# Antibody Fv swaps against a Hymenobacter DUF4625 protein

An isoleucine set between a proline and an aspartate marks this site on the DUF4625 domain-containing protein from Hymenobacter. Both chains of the starting antibody reach it, and tyrosines and charged side chains lie nearby. All structures and binding outcomes here come from computation, and none has been measured.

Target sequence: MKRRILLSMGLSGLLSVSCQKEEESKEVFLRVKNTSSYQFDSVYVATPGGTHHYGSLRAGQNSAYSAFTEAYSYAYVRVVVNGQRLVWQPIDYVDPTPLQSGNYTYEVNVTDLATSQLSISLAKP

Starting Fv: VH: QVQLQQSGDDLVKPGASVKLSCKASGYTFTYYNIDWIKQRPGQGLEWIGRIDPSRGKIYYNEIFKGKATLTVDISSSTAYIQLSSLSSEDSAVYFCARSNVINYIINYWGQGTSVTVSS VL: DIQMTQSPASLSASVGETVTITCRTSGDAGEFVAWYQQKQGKSPQLLVYNAKFLRDGVPSRFSGSGSVTQYTLKISSLQPEDFGNYYCQHHLSEVTTFGGGTKVEIK

This is the structural model for those sequences.
């Protein structure tokens, strides 16, 4: 006889456990904070665990959260400012530890618009 | 310096199995994936699969499932590919390569190992 | 899975010429396209990642471009060391494929 226990995210917690072995799903909820003085007309994030278009994002604002199945302290980030595409893409990094399930914010700044420079840092709420 | 040193070339009989090795040095082995790529003589590159040494997670190209088995030995910083039920179509150079876990960019390649399946 | 269709399959060029290699994708590759160079008897080496970013140490005569489903590698002012095979790849994917390759030969 097999039982499934559903995991629920929210104020009341969880959970179901199946008698049949299933690995628990872990999700990482990512949002973007525009820490620059510019309007982002488009915000895009990609990780090995998914991609999301966050749409436009005013200076100082947080986006909504989106679910990713896997993410890290860094990600591919692309924004559009005044028709100009700015991209953050690390080729290598020093912390290969995937983020544990939870909510995280990529804080994205424009460090030099003329040279299309972004910076990104990870914040935890 | 990052280096991927592959095992020596093999001559094998049809129907046999072979296990190739890829020894990593110059970086922390568990921080990156190892990809395997096949190249038959005069042909292009075929991606076989990818293994994450830290989590044991393995991705296969569907056409190599049942043909290739990817493993690692963390203590020796070595990745392996085992090829089973060898036929002439398995005669190729096999490359190991290191890919980034965030973006899967392949930045470093081994020298390749030639496998020849004699009829 | 995104398929990569590379063209031309081969080309001949002289030292000093400019050549262009194209890779078309079966779906939106998101600009996650890499280009590799493989010289005769050697391992492939990364030239370009994310469609347009050069790996450190790659000469500036190489450039990548493209978006959505069409990507291009341009080699300006070919040098003798540039002859060989070139491959594109969609890289941000759990399962990936390479393009069929382009052989660049001395005219």
């Amino acid at each position: 006889m097999k039982r499934r226990i559903l995991l629920s995210m929210g104020l009341s917690g969880l959970l179901s456990v199946s008698c049949q072995k299933e690995e628990e799903s872990k999700e990482v909820f990512l949002r973007v904070k525009n820490t620059s003085s510019y309007q982002f007309d488009s915000v895009y994030v990609a990780t090995p665990g998914g991609t999301h278009h966050y749409g436009s994002l005013r200076a100082g604002q947080n986006s909504a959260y989106s679910a990713f199945t896997e993410a890290y302290s860094y990600a591919y980030v692309r924004v559009v400012v005044n028709g100009q595409r700015l991209v953050w893409q690390p080729i290598d990094y020093v912390d290969p530890t995937p983020l544990q399930s939870g909510n995280y914010t990529y804080e994205v700044n424009v460090t030099d618009l003329a040279t299309s420079q972004l910076s990104i840092s990870l914040a935890k709420p | 310096q990052v280096q991927l040193q592959q095992s020596g070339d093999d001559l094998v009989k049809p129907g046999a199995s072979v296990k190739l090795s890829c020894k990593a040095s110059g970086y922390t082995f568990t921080y990156y994936n190892i990809d395997w790529i096949k190249q038959r003589p005069g042909q292009g590159l075929e991606w076989i699969g990818r293994i994450d040494p830290s989590r044991g997670k393995i991705y296969y190209n569907e056409i190599f499932k049942g043909k290739a088995t990817l493993t690692v030995d963390i203590s020796s910083s070595t990745a392996y590919i085992q090829l089973s039920s060898l036929s002439s179509e398995d005669s190729a150079v096999y490359f190991c390569a290191r890919s980034n876990v965030i973006n899967y960019i392949i930045n470093y390649w081994g020298q390749g190992t030639s496998v020849t399946v004699s009829s | 899975d995104i398929q990569m269709t590379q063209s031309p399959a081969s080309l001949s060029a002289s030292v000093g010429e400019t050549v262009t290699i194209t890779c078309r994708t079966s779906g939106d590759a998101g600009e996650f396209v890499a280009w590799y160079q493989q010289k005769q008897g050697k391992s492939p080496q990364l030239l370009v990642y994310n469609a347009k970013f050069l790996r450190d140490g790659v000469p500036s005569r190489f450039s990548g471009s493209g978006s959505v489903t069409q990507y291009t590698l341009k080699i300006s002012s070919l040098q003798p060391e540039d002859f060989g095979n070139y491959y594109c790849q969609h890289h941000l994917s759990e399962v990936t494929t390479f393009g069929g390759g382009t052989k660049v030969e001395i005219k």

HC and LC denote the antibody's heavy and light chains, each numbered sequentially, and residues without either label belong to the target. Each mutant is compared with the working design, the best one up to that point.

## Glutamate in place of HC Tyr32

The modelled interaction gets weaker, and the starting Fv remains the working design. The CDR-H1 tyrosine only grazes Asp92 and Tyr93, and the mutant has no reliable predicted pose. A negative charge near Asp92 could be unfavorable here, but such slight contacts leave the cause open.

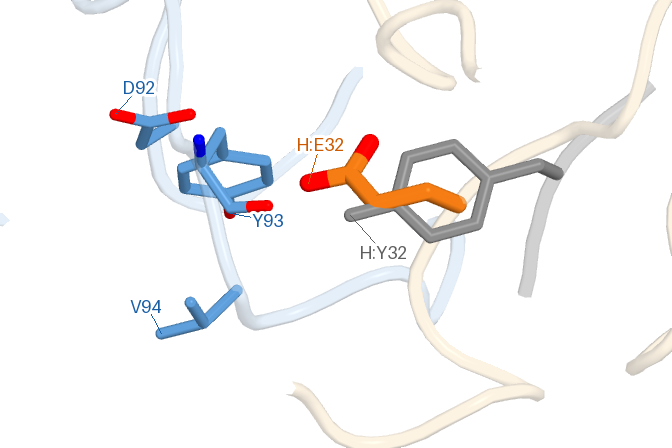
Glutamate (new, orange) in place of HC Tyr32 (old, gray), with the target's Asp92, Tyr93 and Val94 in blue. These views use one predicted model apiece and draw its polar contacts as dashes; the discussion ignores those that don't recur across predictions.

## Aspartate in place of LC Lys52

This swap strengthens the modelled interaction and is carried forward. The CDR-L2 lysine has no lasting contact with the target, whereas aspartate forms a salt bridge with Arg85. Turning a positive charge negative beside an arginine is the likely benefit. Elsewhere, HC Arg55 gains a hydrogen bond to Tyr72 and contact with Pro98, and LC Leu92 meets Thr47.

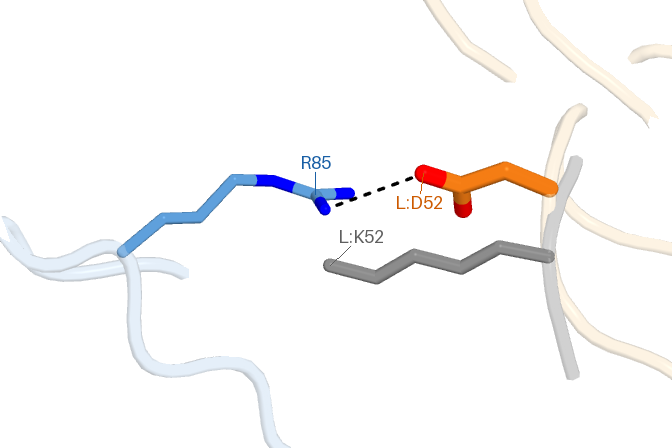
Aspartate in place of LC Lys52, with target Arg85.

## Tyrosine in place of HC Arg55, threonine in place of HC Ile102, leucine in place of LC Tyr49, histidine in place of LC Asn50

The modelled interaction becomes far weaker, and the swaps are dropped. In the working design, HC Arg55 pairs with Glu70, while HC Ile102 in CDR-H3 lies against Tyr72, Tyr74, Pro90 and Tyr93. LC Tyr49, a framework residue, covers Gln89 and Ile91, and LC Asn50 hydrogen-bonds to Gln89.

The mutant cannot be placed with confidence. Losing a charge pair and putting a polar group among the rings could both hurt, but neither is tested separately.

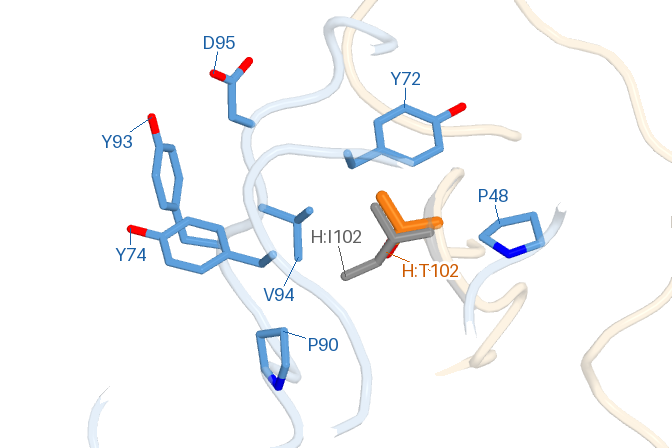
Threonine in place of HC Ile102, with target residues including Tyr72, Tyr74, Pro90 and Tyr93.

## Arginine in place of HC Val101, phenylalanine in place of HC Ile102, alanine in place of HC Ile105, isoleucine in place of LC Phe53

The result is a weaker modelled interaction, so the working design stands. HC Arg101 keeps the valine's contact with Tyr72 but loses Tyr93 and Pro96. HC Phe102 reaches Tyr72 and Val94, giving up Tyr74, Pro90 and Tyr93. The smaller HC Ala105 hardly reaches Ile91, and LC Ile53 only brushes Val87 and Gln89, where the ring rested.

HC Asn103 also loses its hydrogen bond to the Pro90 backbone. Poorer packing across the site probably explains the decline.

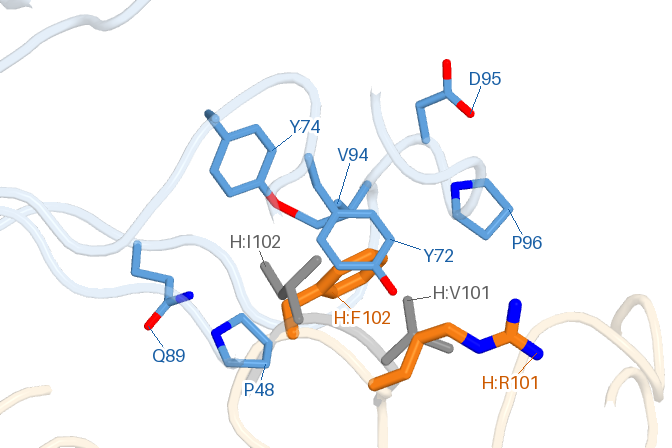
Phenylalanine in place of HC Ile102 and arginine in place of HC Val101, near target Tyr72, Tyr74, Val94 and Pro96.

## Leucine in place of HC Ile102, leucine in place of HC Asn103

Together these make the modelled interaction stronger, and the mutant becomes the working design. HC Leu102 keeps Tyr74 and Pro90, and leaves Tyr72 and Tyr93 for Ala75. HC Leu103 trades the asparagine's hydrogen bond to the Pro90 backbone for packing against Tyr76. A close approach between the like charges of LC Glu94 and Glu70 also disappears.

Covering an aromatic ring may be worth more here than the hydrogen bond, though neither leucine can be credited alone.

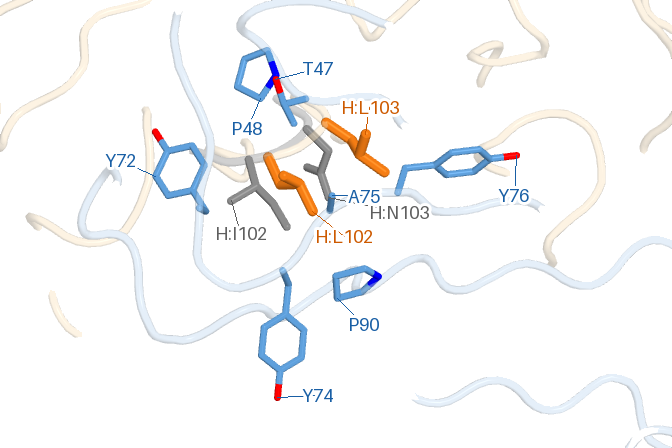
Leucines in place of HC Ile102 and HC Asn103, with target residues including Tyr74, Ala75, Tyr76 and Pro90.

## Valine in place of HC Leu102, lysine in place of HC Asn107

The modelled interaction stays about level, and neither swap is kept. Valine holds Pro90 but exchanges Tyr74 and Ala75 for Tyr72 and Tyr93. Where the CDR-H3 asparagine skims Ile91 and Asp92, lysine leans on the first and forms a salt bridge with the second. HC Asn100 and HC Leu103 also gain contact with Pro90. The additions bring no net benefit, perhaps because an exposed salt bridge competes with water.

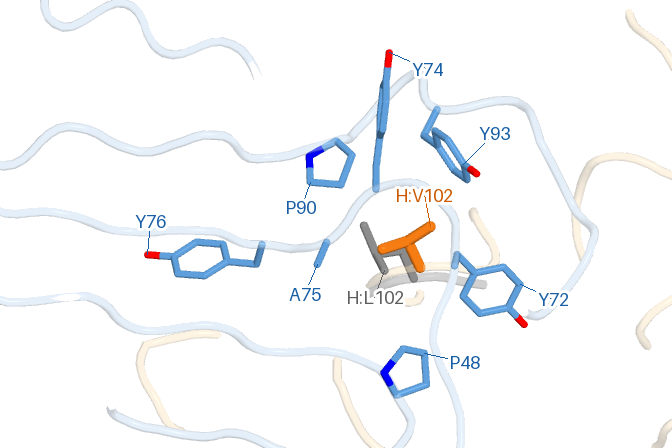
Valine in place of HC Leu102, among target Tyr72, Tyr74, Ala75, Pro90 and Tyr93.

## Lysine in place of HC Arg98, tyrosine in place of LC Phe32

The modelled interaction weakens sharply, and the mutant is set aside. HC Lys98 preserves the arginine's salt bridge from CDR-H3 to Asp92. In CDR-L1, the phenylalanine sits against Tyr44, Ala46 and Tyr76, but tyrosine replaces that packing with a hydrogen bond to Tyr44. The added hydroxyl may push the ring off its patch, although the lysine could also contribute.

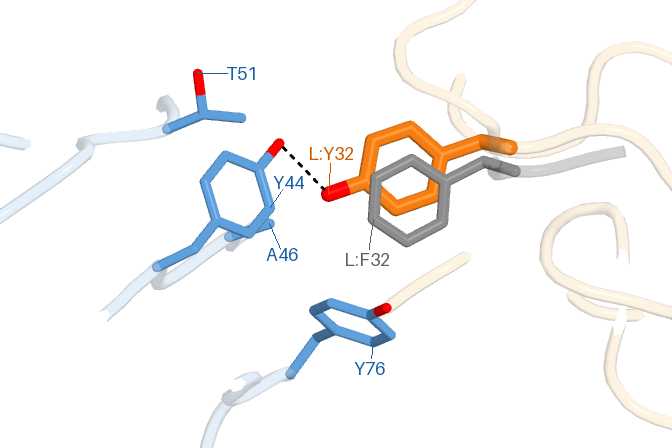
Tyrosine in place of LC Phe32, with target Tyr44, Ala46, Thr51 and Tyr76.

## Serine in place of HC Asn107

Little changes in the modelled interaction, and the working design keeps its asparagine. That side chain only skims Ile91 and Asp92, and serine makes no consistent contact. The position appears to contribute little.

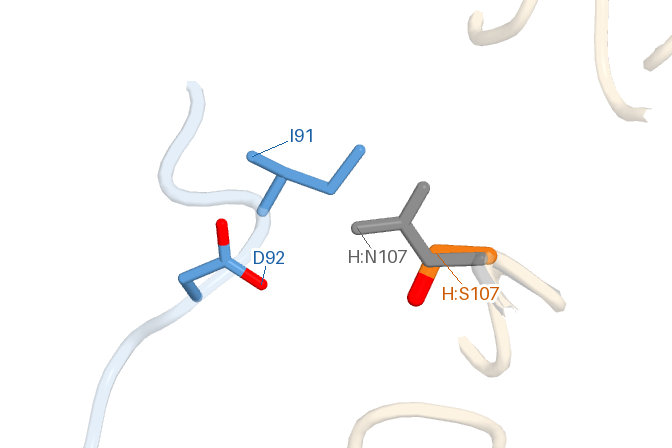
Serine in place of HC Asn107, with target Ile91 and Asp92.

## Threonine in place of HC Arg55, leucine in place of LC Gly30, histidine in place of LC Tyr49, tryptophan in place of LC Phe53

A much weaker modelled interaction rules this mutant out. Short, uncharged HC Thr55 loses the CDR-H2 salt bridge to Glu70 and the contact with Pro98. LC His49 and LC Trp53 keep Ile91 and Val87 respectively, but both let go of Gln89, to which the tyrosine was hydrogen-bonded. LC Leu30 merely brushes Tyr44 and Thr51, as the glycine did Arg78.

HC Asn100 gains a hydrogen bond to the Pro90 backbone, but the losses at Glu70 and Gln89 plausibly outweigh it.

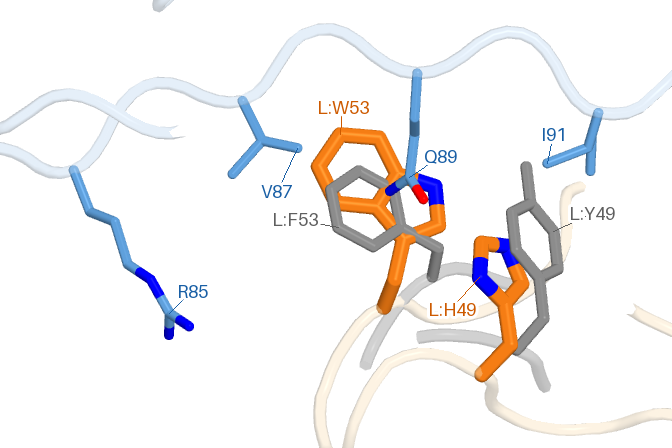
Tryptophan in place of LC Phe53 and histidine in place of LC Tyr49, with target Arg85, Val87, Gln89 and Ile91.

## Arginine in place of HC Lys57, lysine in place of LC Asp52, tryptophan in place of LC His91, asparagine in place of LC Ser93

These swaps leave the modelled interaction far weaker and are discarded. Beforehand, HC Lys57 pairs with Glu70 and LC Asp52 with Arg85, while the two CDR-L3 residues make no regular target contact. Afterward, no dependable pose emerges.

Restoring lysine near Arg85 reverses an earlier gain. The starting Fv docks with that lysine, however, so other swaps probably add to the damage.

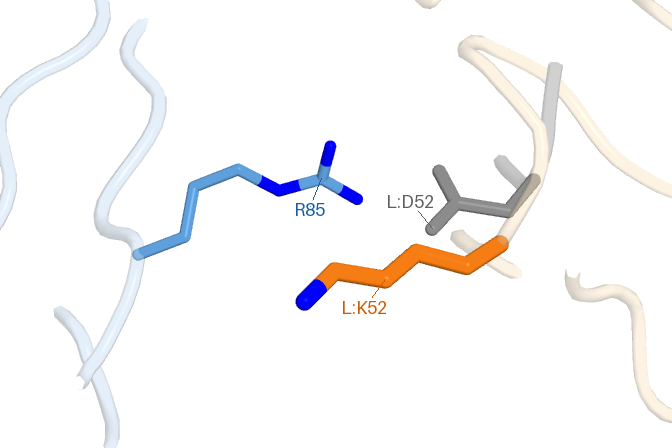
Lysine in place of LC Asp52, with target Arg85.

## Glutamine in place of HC Val101, isoleucine in place of HC Leu102, lysine in place of LC Tyr49, tryptophan in place of LC Phe53

The modelled interaction gets much weaker, and the working design is retained. HC Gln101 only grazes Tyr72 and Pro96, which valine packs against, and LC Lys49 loses Ile91 and scarcely meets Gln89. HC Ile102 trades Ala75 for Tyr72, while LC Trp53 keeps Val87 and Gln89.

HC Arg98 also loses its salt bridge to Asp92, and HC Asn100 and HC Ile105 release Ile91. The flexible, polar replacements seem to loosen the hold on this whole loop.

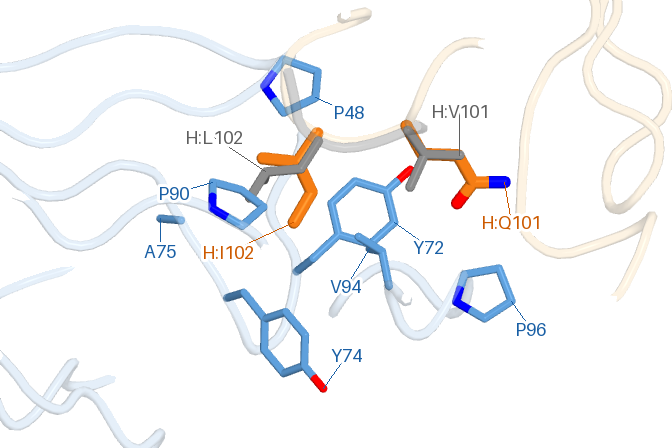
Isoleucine in place of HC Leu102 and glutamine in place of HC Val101, near target Tyr72, Tyr74, Pro90 and Pro96.

## Arginine in place of HC Tyr32, isoleucine in place of HC Leu102, arginine in place of LC Phe32, isoleucine in place of LC Phe53

This combination greatly weakens the modelled interaction and goes no further. In the working design, HC Tyr32 hydrogen-bonds to the Tyr93 backbone, LC Phe32 covers Tyr44, Ala46 and Tyr76, and LC Phe53 rests on Val87 and Gln89. The mutant's pose is too uncertain to give contacts. Isoleucine at HC position 102 is tolerated in earlier designs, so suspicion falls on the lost rings and added positive charges.

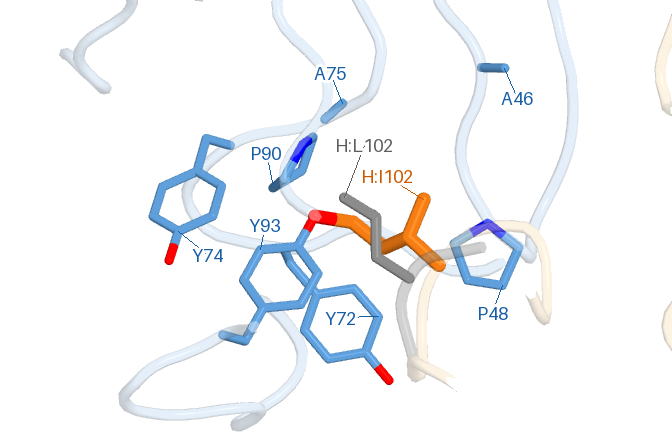
Isoleucine in place of HC Leu102, with target residues including Tyr72, Tyr74, Ala75 and Pro90.

## Glutamate in place of HC Tyr32, isoleucine in place of HC Leu102, serine in place of HC Asn107, serine in place of LC Thr96

The modelled interaction gets stronger, and all four swaps enter the working design. HC Ile102 keeps Tyr74 and Ala75, and gives up Pro90 to reach Tyr72 and Tyr93. HC Glu32 loses the hydrogen bond to the Tyr93 backbone, but HC Tyr31 gains contact with Asp95, and HC Asn100 with Tyr93. HC Ser107 just brushes Ile91, and neither residue at LC position 96 engages the target.

Fuller coverage of the tyrosines may help, though the credit cannot be divided. The same glutamate is unfavorable alone in the starting Fv, so its effect appears to depend on context.

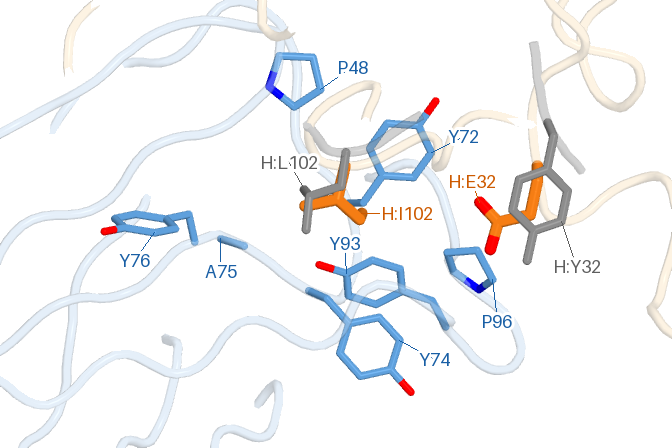
Isoleucine in place of HC Leu102 and glutamate in place of HC Tyr32, near target Tyr72, Tyr74, Ala75 and Tyr93.

## Isoleucine in place of HC Tyr31, asparagine in place of HC Arg55, proline in place of HC Ser107, phenylalanine in place of LC Tyr49

With these swaps the modelled interaction is far weaker, and none is adopted. HC Ile31 keeps Val94 and Pro96 but loses Asp95. HC Asn55 makes neither the salt bridge to Glu70 nor the hydrogen bond to Tyr72. LC Phe49 preserves the packing on Gln89 and Ile91, and HC Pro107 stays marginal.

Elsewhere, HC Tyr108 gains a hydrogen bond to Asp92, HC Asn100 loses its bond to the Ile91 backbone, and LC Phe32 shifts from Ala46 to Tyr44. The missing arginine is a plausible cause, though it is never swapped alone.

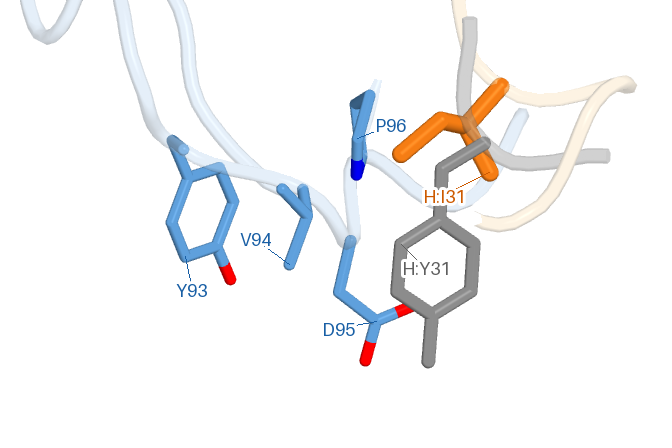
Isoleucine in place of HC Tyr31, with target Tyr93, Val94, Asp95 and Pro96.

## The resulting Fv

The best design differs from the start at HC Glu32, HC Leu103, HC Ser107, LC Asp52 and LC Ser96. Its modelled interaction is far stronger than the starting Fv's, and its interface is predicted with confidence.

Final Fv: VH: QVQLQQSGDDLVKPGASVKLSCKASGYTFTYENIDWIKQRPGQGLEWIGRIDPSRGKIYYNEIFKGKATLTVDISSSTAYIQLSSLSSEDSAVYFCARSNVILYIISYWGQGTSVTVSS VL: DIQMTQSPASLSASVGETVTITCRTSGDAGEFVAWYQQKQGKSPQLLVYNADFLRDGVPSRFSGSGSVTQYTLKISSLQPEDFGNYYCQHHLSEVSTFGGGTKVEIK

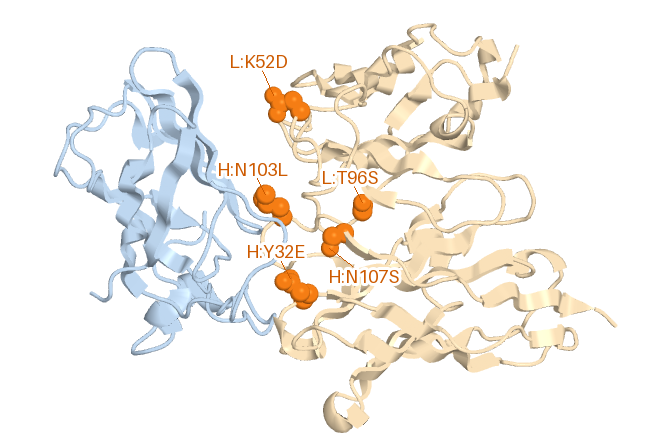
The final complex, with the target in pale blue, the antibody in pale orange and side chains that differ from the start as orange spheres.

## What this target wants

The predictions favor aliphatic CDR-H3 side chains against the target's tyrosines: HC Val101 on Tyr72, HC Ile102 among Tyr72, Tyr74 and Tyr93, and HC Leu103 on Tyr76. Ile91 is held by HC Ile105, LC Tyr49 and a backbone hydrogen bond from HC Asn100. Aromatic rings cover the flanks, with HC Tyr31 on Val94 through Pro96, LC Phe32 on Ala46 and Tyr76, and LC Phe53 on Val87.

They also favor matched charges, with HC Arg55 facing Glu70, HC Arg98 facing Asp92, and LC Glu31 and LC Asp52 facing Arg85. LC Asp52 is the only gain shown by a lone swap, while HC position 107 seems to matter little.

Changes to avoid include removing HC Arg55, placing a positive charge beside Arg85, putting long polar side chains at HC position 101, and replacing LC Tyr49, LC Phe32 or LC Phe53. Most of these cautions come from combined swaps, so each one's individual cost is uncertain.